Researcher: The target is a DUF6894 family protein from the Sinorhizobium/Ensifer group: MRRYLFNIYAAGVVSRDEVGRKYPSDGPAVAYGQRIVDELTKDDDYRDAVIDVITASGRLVARLISSEAPLVYHVGQPTRQVSLH

The starting design is a 92-residue minibinder: MLILEIKINGKTVREEEFKTEKEAVKFIKKFNKKAEKKNKKEAKKIGGRLYQVLSATEDLENGNLIVLSLFVPLAEDKIKTVSVKYIVRPKQ

This is the structural model for those sequences.
Amino acid sequence: MRRYLFNIYAAGVVSRDEVGRKYPSDGPAVAYGQRIVDELTKDDDYRDAVIDVITASGRLVARLISSEAPLVYHVGQPTRQVSLH
Amino acid sequence: MLILEIKINGKTVREEEFKTEKEAVKFIKKFNKKAEKKNKKEAKKIGGRLYQVLSATEDLENGNLIVLSLFVPLAEDKIKTVSVKYIVRPKQ
């Protein structure tokens, strides 16, 4: 069993996985990450989501996007990141 | 006057009026903390954990503040999403 981290890049931010999940090998970990990214990208606000599957030691196993890449690219509105302080 | 619209999974569930953006943001933080607590309980209930995405942006064409808050209760055989979207715009 090896611990894998699932970092999500979406909506212009990175959300790091500080807990992770144990799998016997890379294959099951990638399959799980693919399920997450496919679920997230059903929402138009998160269609650009990317998931990095990383071992606890820092090795990048895979960079995942939706398994159903859009035939028509959605062009978002121009935005800038702001702080909610 | 500003309007705060709150959408959960694409459905408007709340509209509030505020004099200033700071007041609207204070309300957003309070509402989102409650939503986070609810989704943490859901994650525990399904034997998993909560993953979150939180993003705040300004639409450069109209100056509207958009806050995207995604809660993802995750377990081995279950993945759920709760998308909370906050829109702060001028009252017409």

Where do they meet?

Modeller: All the structures and binding outcomes here are computed, not measured. The binder's third strand and the following loop run along the target's tail, from P78 to L84, and that strand also meets target I8, A11, S15 and D17. The fourth and fifth strands and their connecting loop face the target's Y32 to L40 helix and its loop residues D43, D45 and Y46. The starting design is our first reference, and each substitution is made in the best binder so far.

Researcher: Does L68G weaken or strengthen association with the target?

Modeller: It is predicted to weaken it greatly. Binder L68, on the fourth strand, rests against target D45. With glycine, no reliable binding pose emerges. Removing the side chain may both cost that contact and loosen the strand.

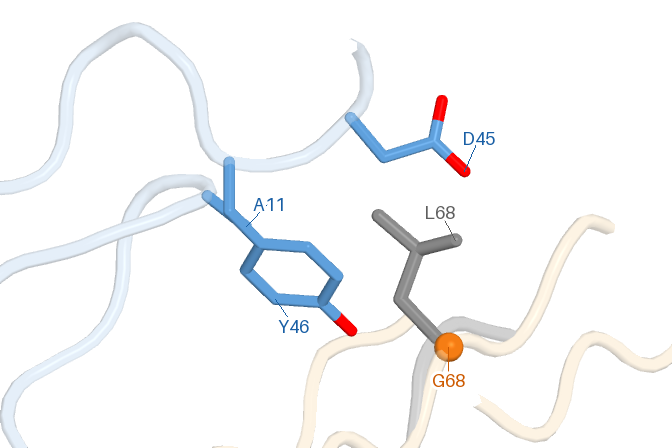
L68G near target A11, D45 and Y46, with the old side chain in gray, the new residue in orange and target residues in blue. Dashes in these pictures mark polar contacts in a single prediction; some don't hold up in repeat predictions, and the text doesn't count them.

Researcher: How does L68R affect recognition of the target?

Modeller: Predicted recognition improves, and this design becomes the reference. Arginine still lies against target D45 and adds a salt bridge to it, while binder V72 gains contact with target L40. A positive charge plausibly suits this acidic loop.

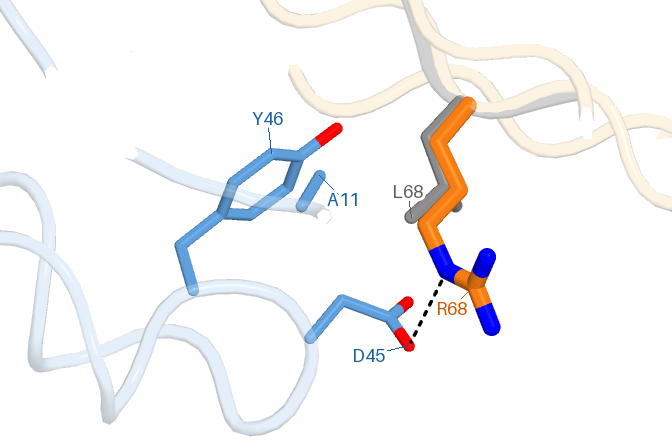
L68R beside target A11, D45 and Y46.

Researcher: Should I worry that T81W might wreck binding?

Modeller: Yes, binding is predicted to worsen sharply. Binder T81, in the loop before the fifth strand, only grazes target E39 and L40. The tryptophan design cannot be placed with confidence, perhaps because there is too little room for its large ring.

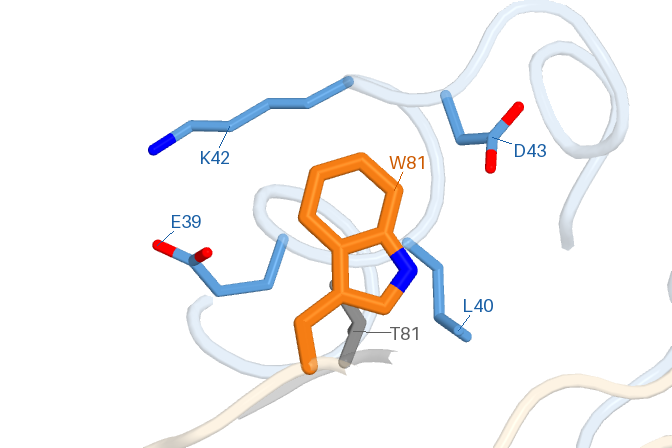
T81W with target E39, L40, K42 and D43.

Researcher: Does L70V loosen or tighten the association?

Modeller: It is predicted to loosen it. On the fourth strand, binder L70 sits against target Y46. Valine keeps that contact, touches target L40 and makes a backbone hydrogen bond to Y46, so the contacts do not explain the decline.

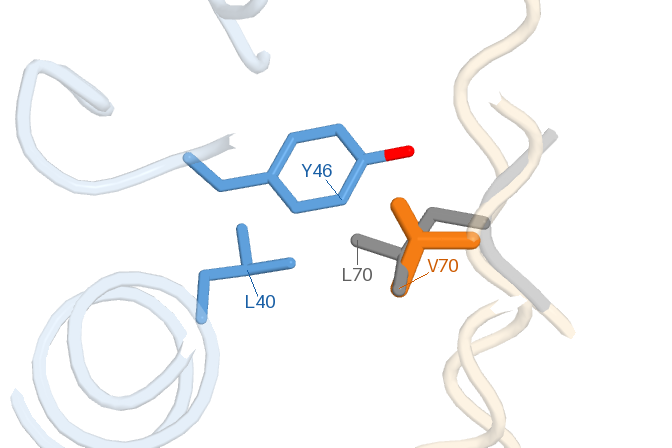
L70V beside target L40 and Y46.

Researcher: What does A75Y do to recognition?

Modeller: Modelled recognition suffers. Either residue in this binder loop hydrogen-bonds to target Y32 through its backbone, and the added ring finds no steady partner. Elsewhere, binder V53 reaches target A10, and the backbone of binder D77 bonds to target R35. Those gains leave the cause unclear.

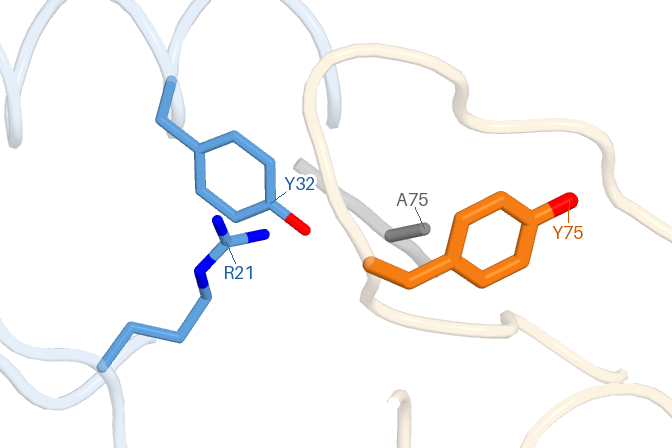
A75Y near target R21 and Y32.

Researcher: Is E58A a threat to binding?

Modeller: Yes, binding is expected to worsen. Binder E58, on the third strand, pairs its backbone with target R80, while its side chain lies along the arginine and forms a salt bridge. Alanine keeps only the backbone bond, and binder K29 loses its packing against target H85. The side-chain grip on R80 seems to matter.

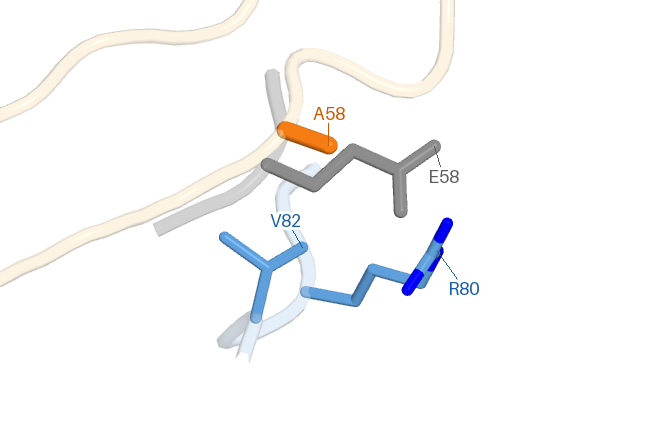
E58A beside target R80 and V82.

Researcher: Does L60D weaken or strengthen the association?

Modeller: It weakens it severely in the prediction. Binder L60, in the loop after the third strand, nestles against target P78, T79 and R80 and shares a backbone hydrogen bond with P78. Aspartate leaves no trustworthy pose. A short, charged group is probably a poor match for proline's nonpolar ring.

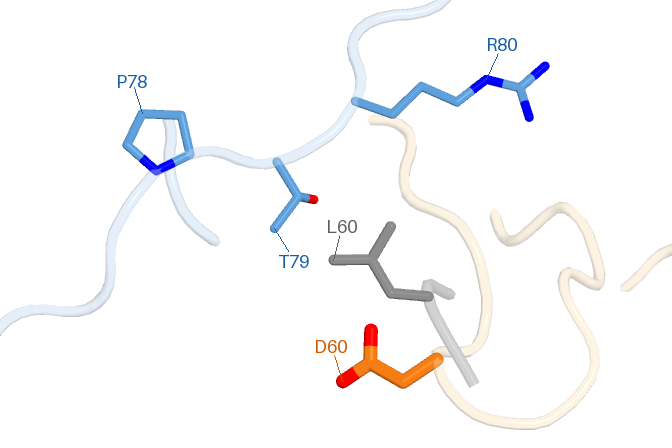
L60D with target P78, T79 and R80.

Researcher: How does recognition respond to I79Q?

Modeller: It is predicted to suffer badly. Binder I79 reaches from a loop to R35, I36 and E39 on the target helix. With glutamine, the binder's placement becomes uncertain. Isoleucine likely covers I36 and the hydrocarbon stems of its charged neighbours better than a polar amide can.

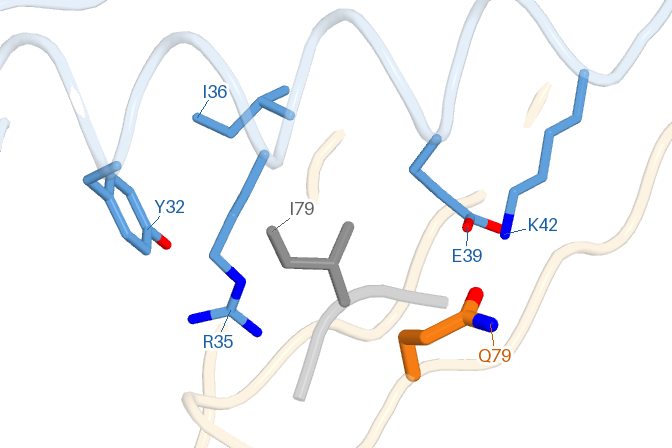
I79Q near target Y32, R35, I36 and E39.

Researcher: I'm worried Y51M might wreck binding. Should I be?

Modeller: No, predicted binding improves greatly, making this the reference, with L68R retained. On the third strand, binder Y51 touches target I8 and D17 and hydrogen-bonds to the backbone of target F6. Methionine gives up that bond and lies against target I8, S15 and D17. Binder V53 now meets target I8 and A10, and binder V72 also reaches I8, though binder I79 and K85 lose packing against target E39 and D45, respectively. The slimmer, flexible side chain may let a nonpolar cluster close around I8.

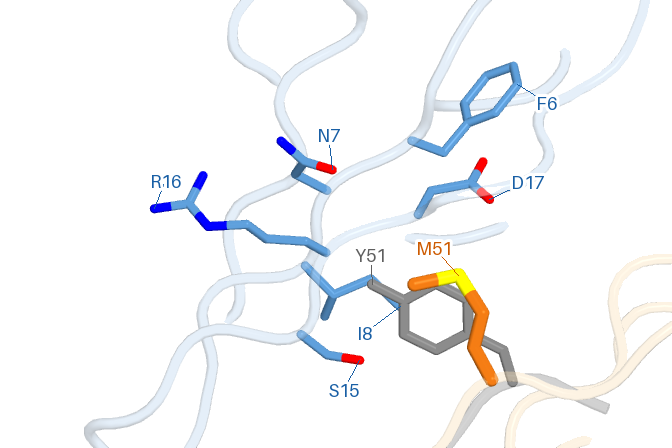
Y51M among target F6, I8, S15 and D17.

Researcher: Does A56G strengthen or weaken the association?

Modeller: Neither, by the prediction, so the reference stands. Glycine keeps the third strand's backbone bond to target V82 but loses alanine's packing against target V82 and L84. Other contacts shift both ways, and new ones, such as binder L54 with L84 and binder L65 with V82, may compensate.

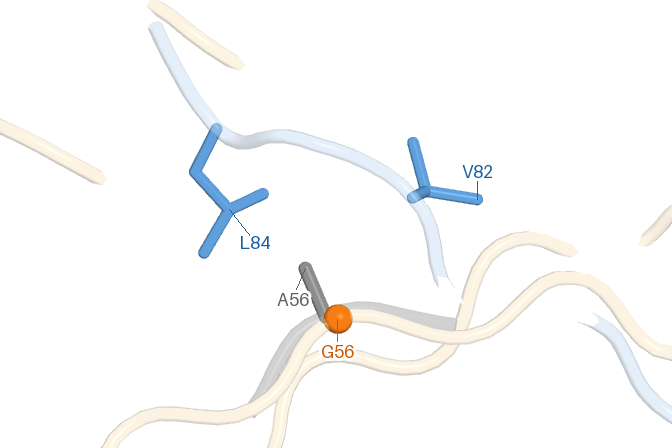
A56G beside target V82 and L84.

Researcher: What is the effect of Q52T on recognition?

Modeller: Computed recognition looks essentially the same, and glutamine stays. This third-strand position hydrogen-bonds to target S15 through its backbone, as threonine also does, which probably explains the tolerance.

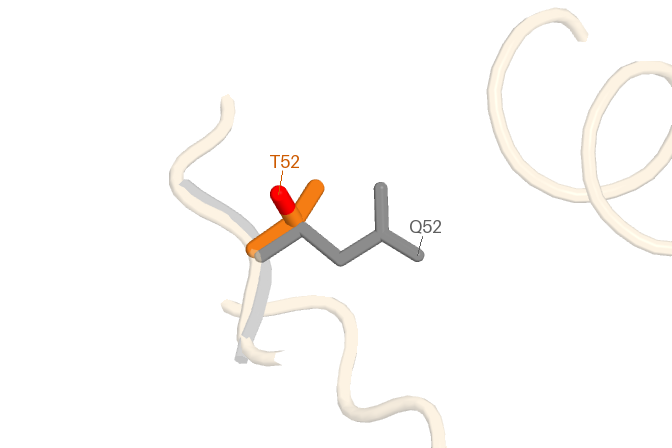
Q52T, with no target residue close enough to be drawn.

Researcher: Should L65A worry me?

Modeller: No, it seems to leave predicted binding alone, and the reference is unchanged. Binder L65, on the fourth strand, touches target L84, whereas alanine has no lasting contact. Binder V25 and K29 also let go of the target's tail. Binder I79 and T81 gain contact with target E39 and L40, respectively, possibly offsetting this.

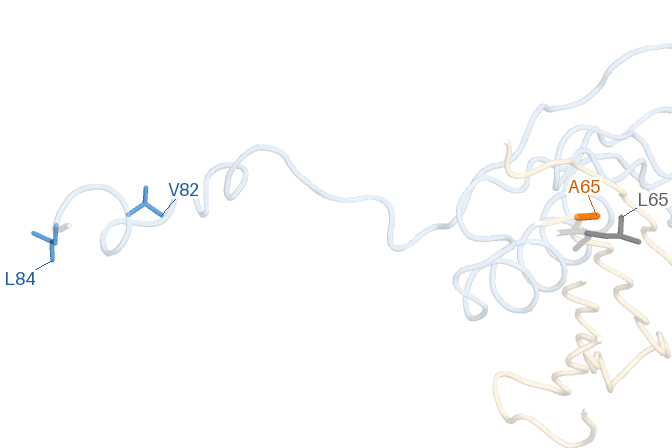
L65A near target V82 and L84.

Researcher: Does R68T loosen or tighten the association?

Modeller: It is expected to do neither, so arginine stays. Binder R68 lies against target D45 and Y46, with a salt bridge to D45, while threonine merely brushes target A11 and Y46. Gains elsewhere include a salt bridge from binder E76 to target R21. The charge at binder position 68 thus looks dispensable in this reference, and threonine may support the strand in a way glycine cannot.

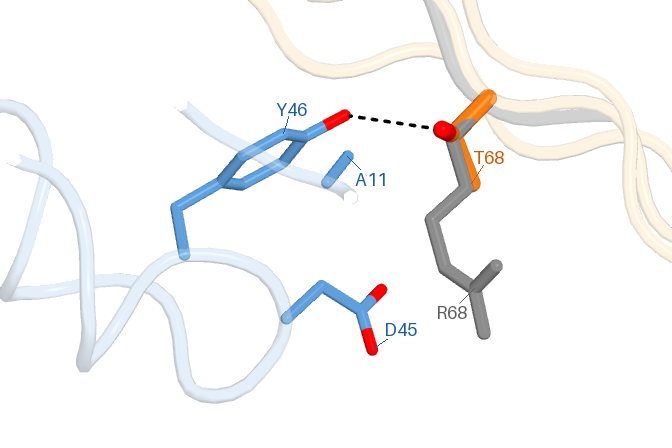
R68T beside target A11, D45 and Y46.

Researcher: How does L60D affect recognition now that the reference carries Y51M?

Modeller: Predicted recognition again suffers badly. Aspartate loses leucine's hold on target P78, T79 and R80, including the backbone bond. Binder V25 and K29 also lose target L84, and K29 its bond to target H85, suggesting that the disruption spreads along the tail.

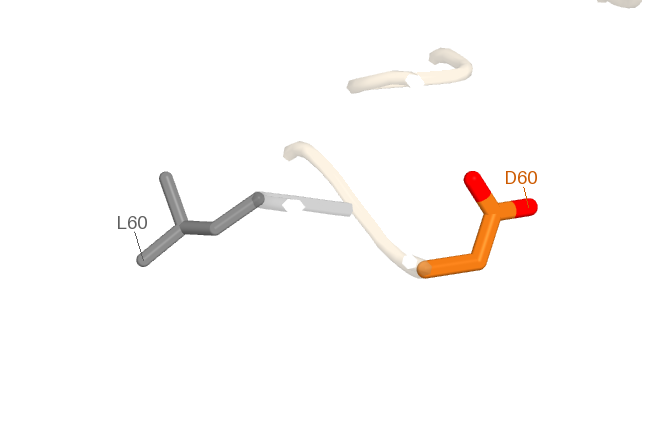
L60D, with the old binder laid onto the new pose and no target residue close enough to be drawn.

Researcher: Could L65H harm binding?

Modeller: Yes, binding is predicted to worsen. Histidine loses leucine's contact with target L84 and finds no stable replacement. The surrounding contacts change just as they do with the tolerated alanine, so they cannot explain the difference. The polar ring may simply be harder to accommodate.

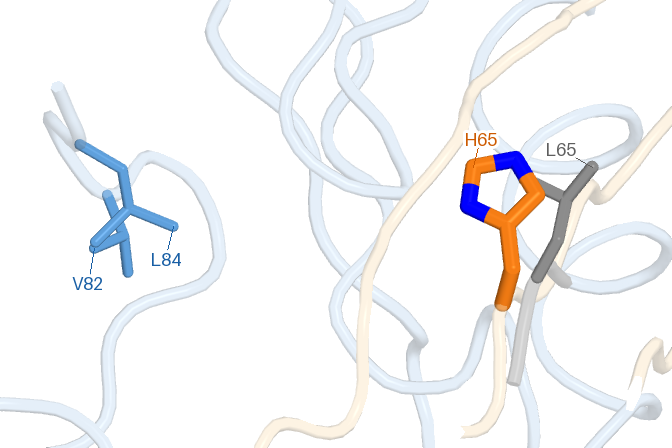
L65H near target V82 and L84.

Researcher: Does E58Q weaken or strengthen the association?

Modeller: Neither, as modelled, and glutamate stays. Glutamine keeps the backbone bond and the packing against target R80, with a hydrogen bond replacing the salt bridge. Given the decline with alanine, reach and polar contact appear more important here than charge.

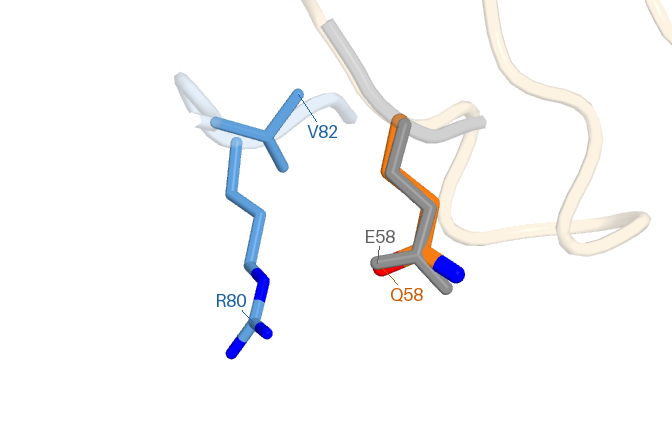
E58Q beside target R80 and V82.

Researcher: What happens to recognition with L60F?

Modeller: It is predicted to stay much the same, so leucine remains. Phenylalanine preserves the contacts with target P78, T79 and R80, backbone bond included. Set against aspartate, this suggests a need for a sizeable hydrophobic side chain, with some freedom of shape.

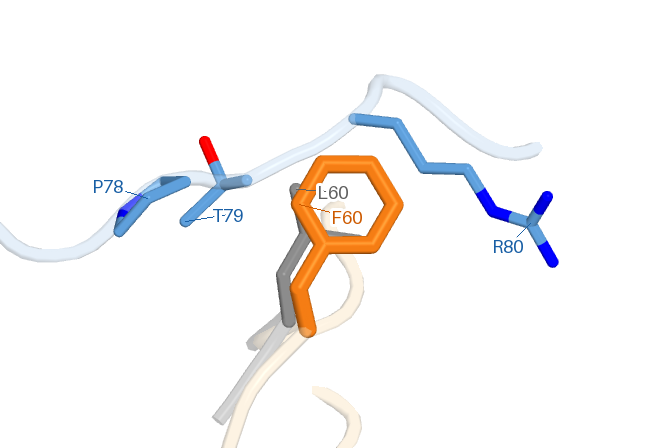
L60F with target P78, T79 and R80.

Researcher: Should I be concerned about S83N?

Modeller: No, modelled binding is about the same, and serine stays. On the binder's fifth strand, both serine and asparagine hydrogen-bond to target D43, so either small polar side chain seems adequate.

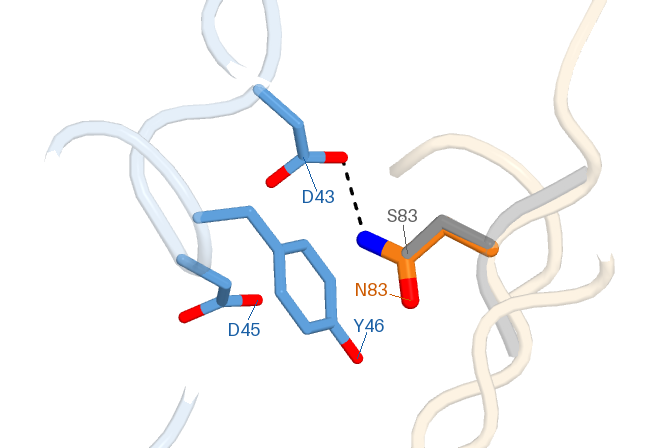
S83N near target D43, D45 and Y46.

Researcher: Which design is best overall?

Modeller: The one carrying L68R and Y51M, which is predicted to bind far better than the start, with a confidently modelled interface: MLILEIKINGKTVREEEFKTEKEAVKFIKKFNKKAEKKNKKEAKKIGGRLMQVLSATEDLENGNLIVRSLFVPLAEDKIKTVSVKYIVRPKQ

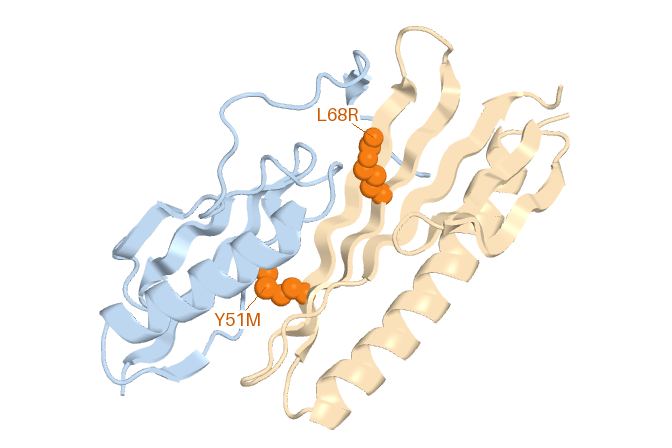
The final complex, with the target in pale blue, the binder in pale orange and the side chains from Y51M and L68R as orange spheres.

Researcher: What does this target want from a binder?

Modeller: The predictions favor hydrophobic contact across the site. At binder position 51, they prefer methionine to tyrosine, with binder V53 and V72 joining it around target I8. At binder 60, leucine or phenylalanine suits target P78 to R80. At binder 79, isoleucine suits the helix around target I36, and at binder 70, leucine does better than valine beside target Y46.

The polar positions allow some choice. Binder 58 favors glutamate or glutamine, long enough to engage target R80, and binder 83 takes serine or asparagine opposite target D43. At binder 68, arginine improves on leucine near target D45, although threonine does about as well once M51 is present. Binder 52 and 56 tolerate threonine and glycine, respectively, with their backbone bonds intact.

In the binder, the predictions argue most strongly against aspartate at 60, glycine at 68, glutamine at 79 and tryptophan at 81. They also disfavor alanine at 58, histidine at 65 and tyrosine at 75.